Substitutions in a nanobody directed at an antibiotic biosynthesis monooxygenase

The binder, a 118-residue nanobody (VHH), covered a patch of helices and adjoining loops on an antibiotic biosynthesis monooxygenase from Actinomycetota. This surface mixed charged side chains with aromatic and aliphatic ones. All structures and binding effects described here were computed rather than measured.

Target sequence: MIRSVLYLRPCADAGAEIVDFYRRHRVLERAAQQDGCLGAELQLPTKGSGDVLVTALWRDADAYRGWLDNPVRAENADVLGYLVENFDAGVSGETYEVVLRVEPR

Starting binder sequence: QVQLVESGGGLVQPGGSLRLSCAASGFTISDYVMNWYRQVPGQGLEWVTSILPDGRTLYADSVKGRFTVSRDNPKSTVSLQMNSLKPEDTGVYYCMARSKKKKKYIHWGQGTQVTVSS

The predicted pose of the binder on its target:
Amino acid sequence: MIRSVLYLRPCADAGAEIVDFYRRHRVLERAAQQDGCLGAELQLPTKGSGDVLVTALWRDADAYRGWLDNPVRAENADVLGYLVENFDAGVSGETYEVVLRVEPR
Amino acid sequence: QVQLVESGGGLVQPGGSLRLSCAASGFTISDYVMNWYRQVPGQGLEWVTSILPDGRTLYADSVKGRFTVSRDNPKSTVSLQMNSLKPEDTGVYYCMARSKKKKKYIHWGQGTQVTVSS
């Protein structure tokens, strides 16, 4: 099980604009339809500044690679170049193997 | 010197319209993301809309379909057409210019008051 984490540094606190982009283009909903996606989320920092995170949980690395290769992911991604510092349209998130997981009580 | 000046604010009844203007001087807006923010009484600064250098627009859900942002690069102006105004739209509206350059050039206007009163 793999967790992906994409770190987006907002230009000039453009966090709300990044949220609008993801909502308008239903990026997370489309990621959730990818085979092997177990869930996806967008996070804002709880304090005023910081990265916007795009996180998802994947059955395996092949499922995440399938999402990276899905053309839907690239649709309108150039808009993020105006909202995210040093954005490269080909950038992917960092991945982590889930080695310990606890369900809520 | 770099300056943004908003104008066109005022008092309007619910359902009315206003057109805000933002005039830029001392820099070229053509490569800037131009933005409108508002300070709502009792709340923080709220993002309203953005217009990208290539003309694409972004809108907060609360204004989508009612507000239209536009830019006139030759005249160094940005406009915000506000239709179907609601009391919730009351606030001080700020124009902000943001460059994509690594140095993060940011310029703020002084604001214009919009009051929607029933």

Residues are numbered sequentially along each chain, not by an antibody convention. In the starting model, binder V33 (CDR1), L52 and P53 (CDR2) and K100 (CDR3) gathered around target Y82, whose backbone formed a hydrogen bond with binder R98. Framework residues Y37, W47, D61 and K64 met the target helix bearing E17, D20 and R23. Each design was built on the running best, initially the starting binder, and compared with it.

Design 1. D54N/T57V, in CDR2, was predicted to give a worse binder. Binder D54 had lain near the like charge of target D78, and T57 had only grazed target R24. Asparagine removed that charge and valine replaced a hydroxyl with a methyl group, but the variant could not be placed reliably on the target. The earlier contacts did not explain the decline, and the starting binder was retained.

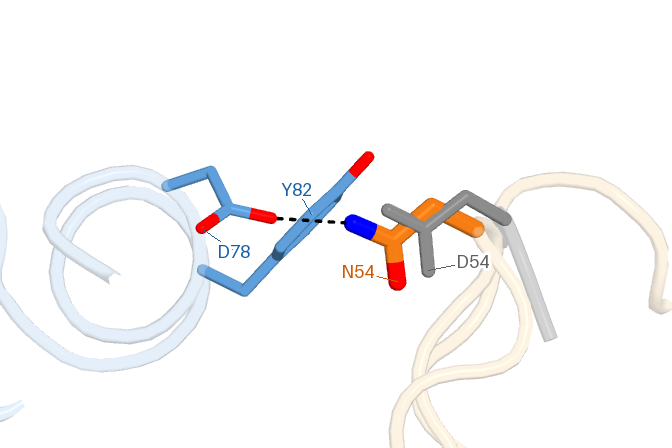
D54N is shown near target D78 and Y82, with the old side chain in gray, the new one in orange and target residues in blue. These views use one predicted model apiece and draw its polar contacts as dashes; the text counts only contacts that most of the models share.

Design 2. With S99Q/I106A in CDR3, the complex was expected to form less readily. Binder S99 had made no lasting contact, whereas I106 had rested against target A12. Shortening isoleucine to alanine may have removed useful nonpolar contact, but no dependable model of the complex emerged, and the glutamine could also have been responsible. Neither substitution was kept.

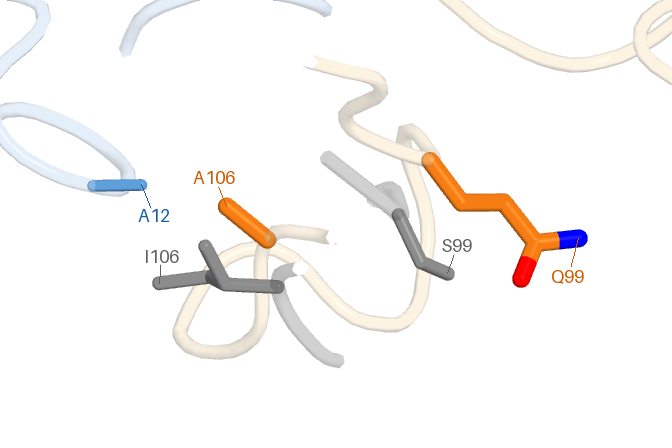
I106A and S99Q are shown with target A12.

Design 3. S50Y/L52I/P53L/R56W, compared with the running best, was predicted to reduce affinity sharply. In CDR2, S50 had lain at the edge of target E17, L52 against target V79 and Y82, and P53 against Y82. Binder R56 had touched V79 and formed a salt bridge with target D78. The substitutions removed that positive charge and added considerable bulk, which may have crowded the loop, although the binding mode was left unresolved. The set was discarded.

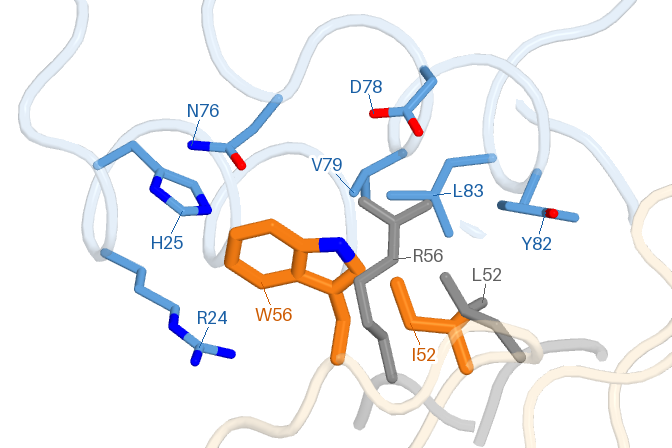
R56W and L52I are shown with target residues including R24, D78, V79, Y82 and L83.

Design 4. The K100S/K102D variant was expected to bind more tightly than the running best. In CDR3, S100 preserved the contact that lysine had made with target Y82, while D102 lost a marginal contact with target N86. The larger change was at neighboring binder K103, which now lay against target C11 and hydrogen-bonded to the backbone of target G81 and V84. Binder K104 ceased to pack against target E85. Thinning out a run of lysines may have let the loop settle with K103 facing backbone carbonyls, which are good partners for its amino group. Both substitutions were carried forward, their separate contributions unknown.

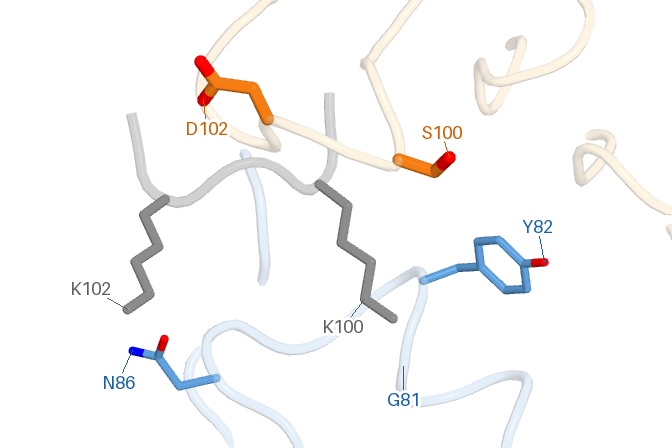
K100S and K102D are shown with target G81, Y82 and N86.

Design 5. R98L, in CDR3, was predicted to give a much worse binder. The arginine had lain against target C11 while hydrogen-bonding to the backbone of target Y82. Leucine is shorter and its side chain cannot donate a hydrogen bond, and the variant had no credible placement. The position therefore appeared to need arginine's reach and polar tip, and R98 was retained.

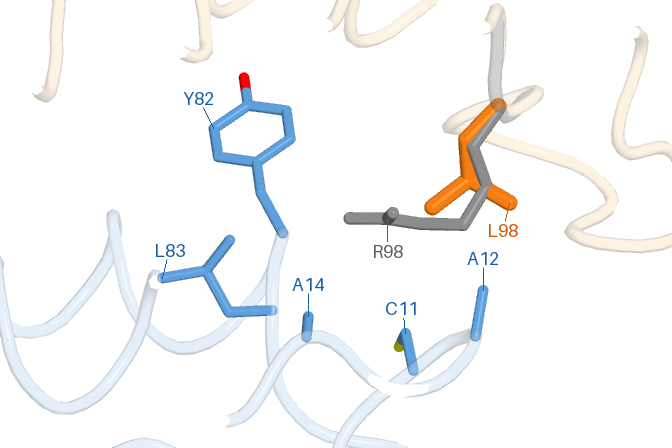
R98L is overlaid on the earlier design's pose, with target C11, A12, A14, Y82 and L83.

Design 6. With P53F in CDR2, the complex was expected to form far less readily. The compact proline ring had sat against target Y82. Phenylalanine can in principle stack with tyrosine, but no well-defined complex was obtained. The larger ring may not have fitted, or the loop may have needed proline's backbone constraint. Proline was kept.

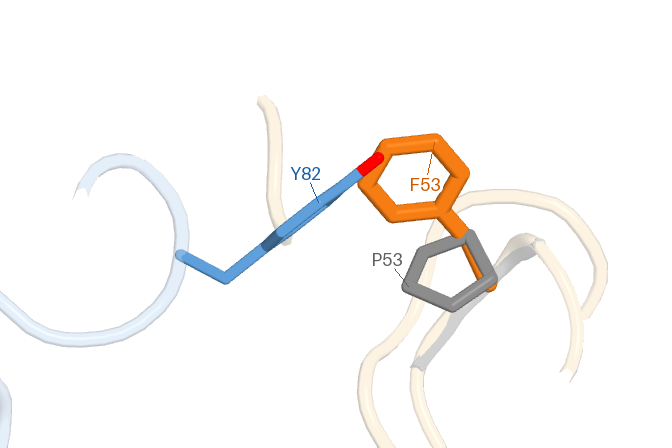
P53F is overlaid on the earlier design's pose beside target Y82.

Design 7. S50T, compared with the running best, was predicted to enhance affinity. Both serine and threonine at this CDR2 position only brushed target E17, so the contacts did not account for the gain. Threonine keeps the hydroxyl and adds a methyl group on a branched side chain, which may have steadied the binder's own strand. T50 was carried forward.

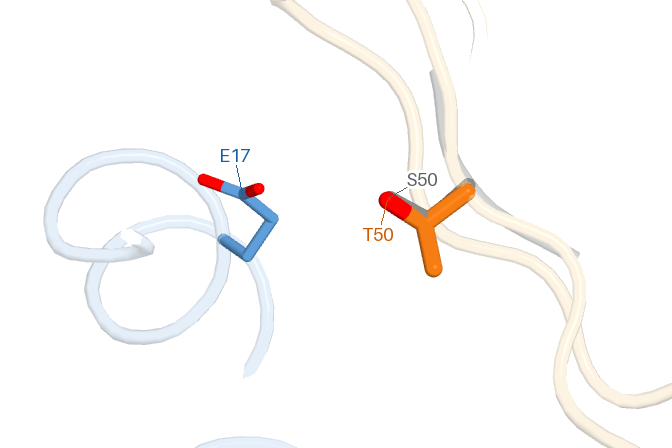
S50T is shown beside target E17.

Design 8. The R56T/T57M/L58F/Y105K variant was expected to bind more tightly than the running best. In CDR2, F58 kept the contacts of leucine with target E17, D20 and L83 and extended them to target F21 and R24. The backbone of binder M57 formed a hydrogen bond with R24. Binder T56 gave up the salt bridge to target D78 and only skimmed R24 and V79, while CDR3 position 105 made no lasting contact before or after. Target E17 exchanged its hydrogen bond with binder Y37 for bonds with W47 and T50, and target D20 lost contact with binder W47 and the Y59 backbone. A closer fit of CDR2 along the helix plausibly outweighed these losses, although no substitution could be credited alone. All four were carried forward.

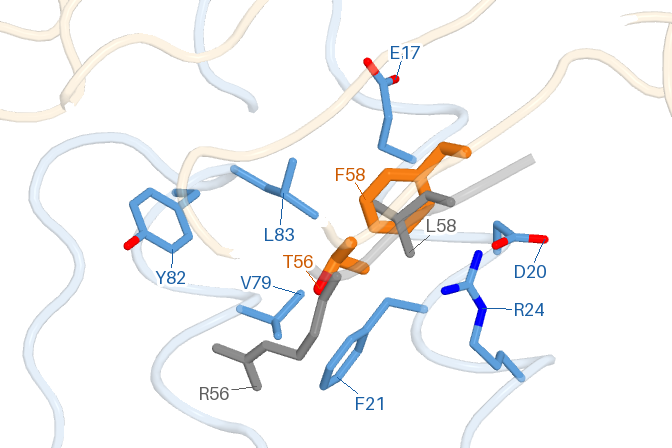
L58F and R56T are shown with target residues including E17, D20, F21, R24, V79 and L83.

Design 9. P53Y was predicted to give a much worse binder. Tyrosine replaced the proline that lay against target Y82, and the resulting complex could not be modelled with confidence. This matched the result with phenylalanine, suggesting that an added hydroxyl could not compensate for excess bulk or lost rigidity. P53 stayed in place.

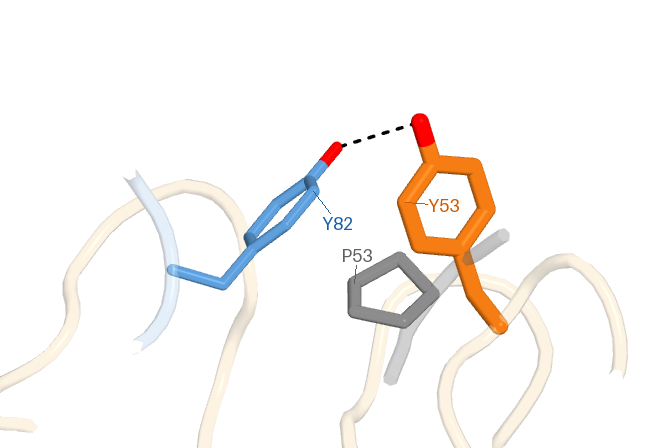
P53Y is shown beside target Y82.

Design 10. With F58N, the complex was expected to form far less readily. The CDR2 phenylalanine had covered target F21 and L83 along with parts of E17, D20 and R24. A small polar amide would be a poor replacement on the nonpolar portion of this patch, and no reliable binding mode was found. F58 was retained.

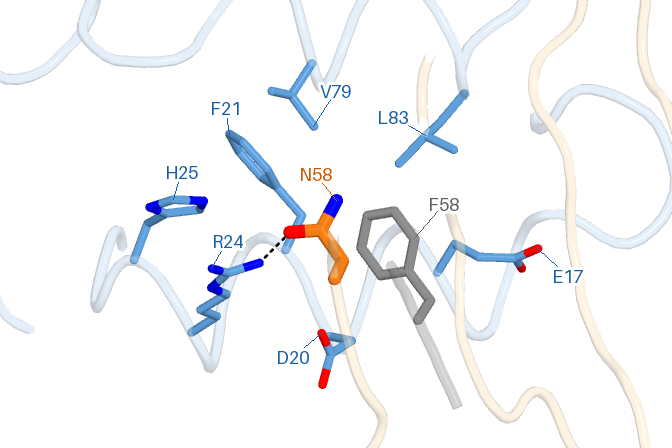
F58N is shown with target residues including E17, D20, F21, R24 and L83.

Design 11. N35G/T50S/F58M/R98L, compared with the running best, was predicted to reduce affinity sharply. Binder N35, in CDR1, had been at the margin of target E17, T50 had hydrogen-bonded to E17, F58 had covered the patch around target F21, and R98 had bonded to the target Y82 backbone. The variant's position on the target was uncertain. R98L alone had been similarly damaging and may have sufficed here, so little could be learned about methionine at position 58. The set was discarded.

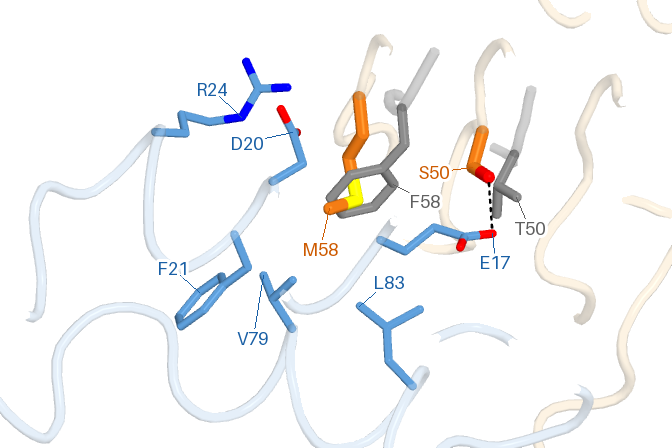
F58M and T50S are shown with target residues including E17, D20, F21, R24 and L83.

Design 12. The P53I/M57T/R98G/K103I variant was expected to bind far less tightly than the running best. It lacked both CDR3 side chains that had touched target C11 and hydrogen-bonded to the target backbone, R98 at Y82 and K103 at G81 and V84. It also replaced the proline beside target Y82 and the methionine whose backbone met target R24. No trustworthy complex was obtained. Loss of the hydrogen-bond donors was a likely contributor, but the effects could not be separated, and nothing was kept.

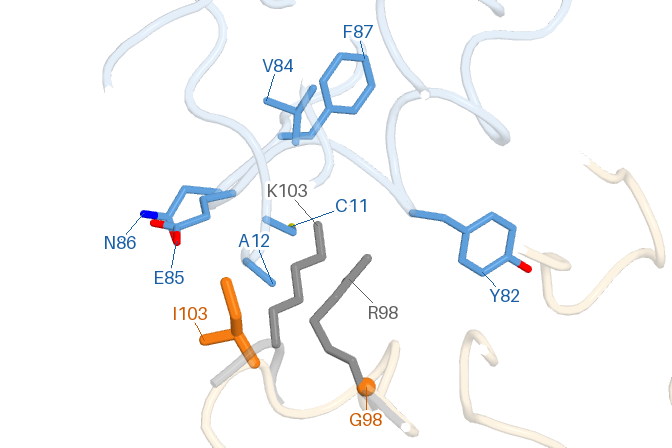
K103I and R98G are overlaid on the earlier design's pose, with target residues including C11, Y82 and V84.

Design 13. F58L was predicted to be a roughly neutral change. Leucine still lay against target E17, D20 and F21 but no longer packed against R24 or L83. The hydrogen bond to target E17 passed from binder T50 back to Y37, and the binder Y59 backbone regained its bond with target D20. A like-charge approach between binder D54 and target D78 disappeared, while another arose between binder D61 and target D20. Position 58 thus seemed to need a sizeable hydrophobic group that did not have to be aromatic, and L58F alone was unlikely to explain the gain in design 8. F58 was retained.

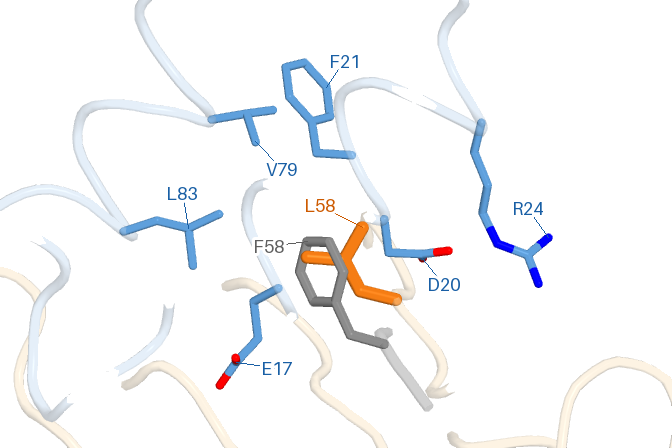
F58L is shown with target E17, D20, F21, R24, V79 and L83.

Design 14. With T50S/D54N/M57T/F58L, all in CDR2, the complex was expected to form less readily. Binder S50 and W47 made no hydrogen bond to target E17, and T57 lost the backbone bond to target R24. Binder N54 lay against target Y82, free of the repulsion from target D78, and L58 retained most of the phenylalanine's contacts. Target D20 regained contact with binder W47 and Y59 but was approached by the like-charged binder D61. Because F58L alone had been neutral, the decline probably involved the other substitutions, and T50S was a candidate because it reversed an earlier gain. The running best was unchanged.

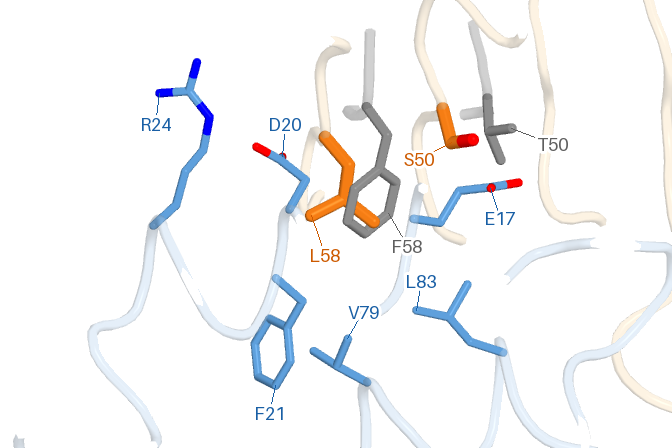
F58L and T50S are shown with target residues including E17, D20, F21, R24 and L83.

Design 15. N35D/T50R/D54E/S100E, compared with the running best, was predicted to reduce affinity sharply. Binder N35 and T50 had been near target E17, D54 near target D78, and S100 against target Y82. The substitutions brought new acidic groups toward an already acidic surface and put a long arginine in place of threonine. Repulsion and crowding were both plausible, but the complex was too poorly defined to distinguish them. None was carried forward.

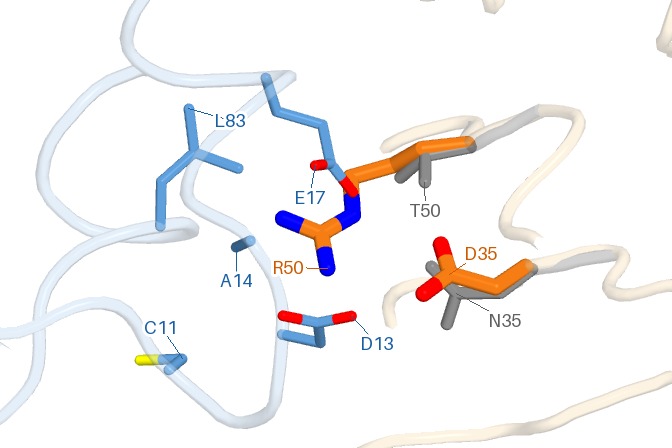
T50R and N35D are overlaid on the earlier design's pose, with target residues including D13, E17 and L83.

Design 16. The T50R variant was expected to bind far less tightly than the running best. Threonine had lain against target E17 and hydrogen-bonded to it. Arginine offered a complementary charge, yet no convincing placement was found. Together with the results for serine and threonine, this suggested a space too confined for a long side chain. T50R may therefore have been enough to explain design 15, and threonine was kept.

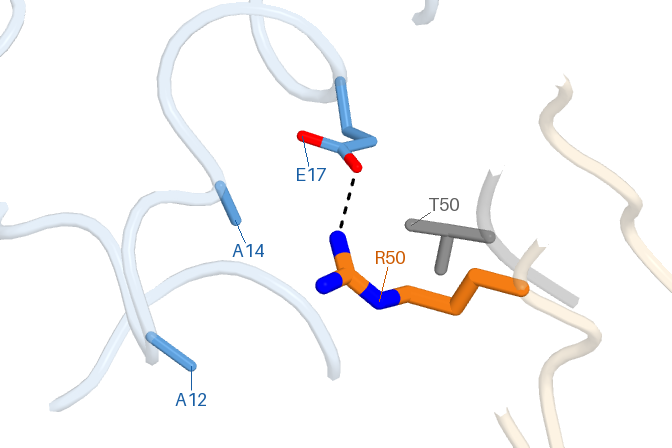
T50R is shown with target A12, A14 and E17.

The best design overall was design 8, which carried S50T/R56T/T57M/L58F/K100S/K102D/Y105K relative to the start. It was predicted to bind far better than the starting nanobody, and its interface was modelled with moderate confidence.

Final binder sequence: QVQLVESGGGLVQPGGSLRLSCAASGFTISDYVMNWYRQVPGQGLEWVTTILPDGTMFYADSVKGRFTVSRDNPKSTVSLQMNSLKPEDTGVYYCMARSSKDKKKIHWGQGTQVTVSS

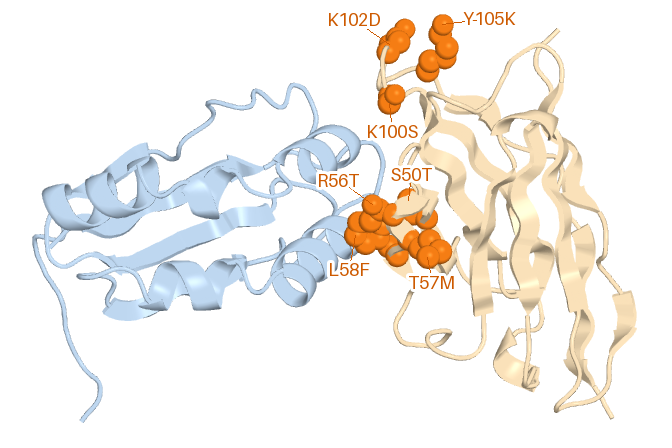
The whole final complex is shown with the target in pale blue, the binder in pale orange and the side chains that differ from the start as orange spheres.

The predictions favored a binder that surrounded target Y82 with V33, L52, P53 and S100, keeping proline at position 53. They favored long, basic hydrogen-bond donors, R98 and K103, against target C11 and the backbone of G81, Y82 and V84, although only R98 was tested alone. Along the target helix, they favored a small, branched, hydroxyl-bearing residue at binder position 50, which joined W47 in bonding to target E17, and phenylalanine or leucine at position 58 over target F21. A backbone hydrogen bond from binder M57 to target R24 and a salt bridge from binder K64 to target D20 completed this side.

The predictions disfavored aromatic rings at binder position 53, leucine at 98, a small polar residue at 58 and arginine at 50. Charge matching alone was a poor guide, since the best design had lost the salt bridge to target D78 and still held binder D54 near it. Close fit, hydrophobic cover and hydrogen bonds to the target backbone appeared to matter more.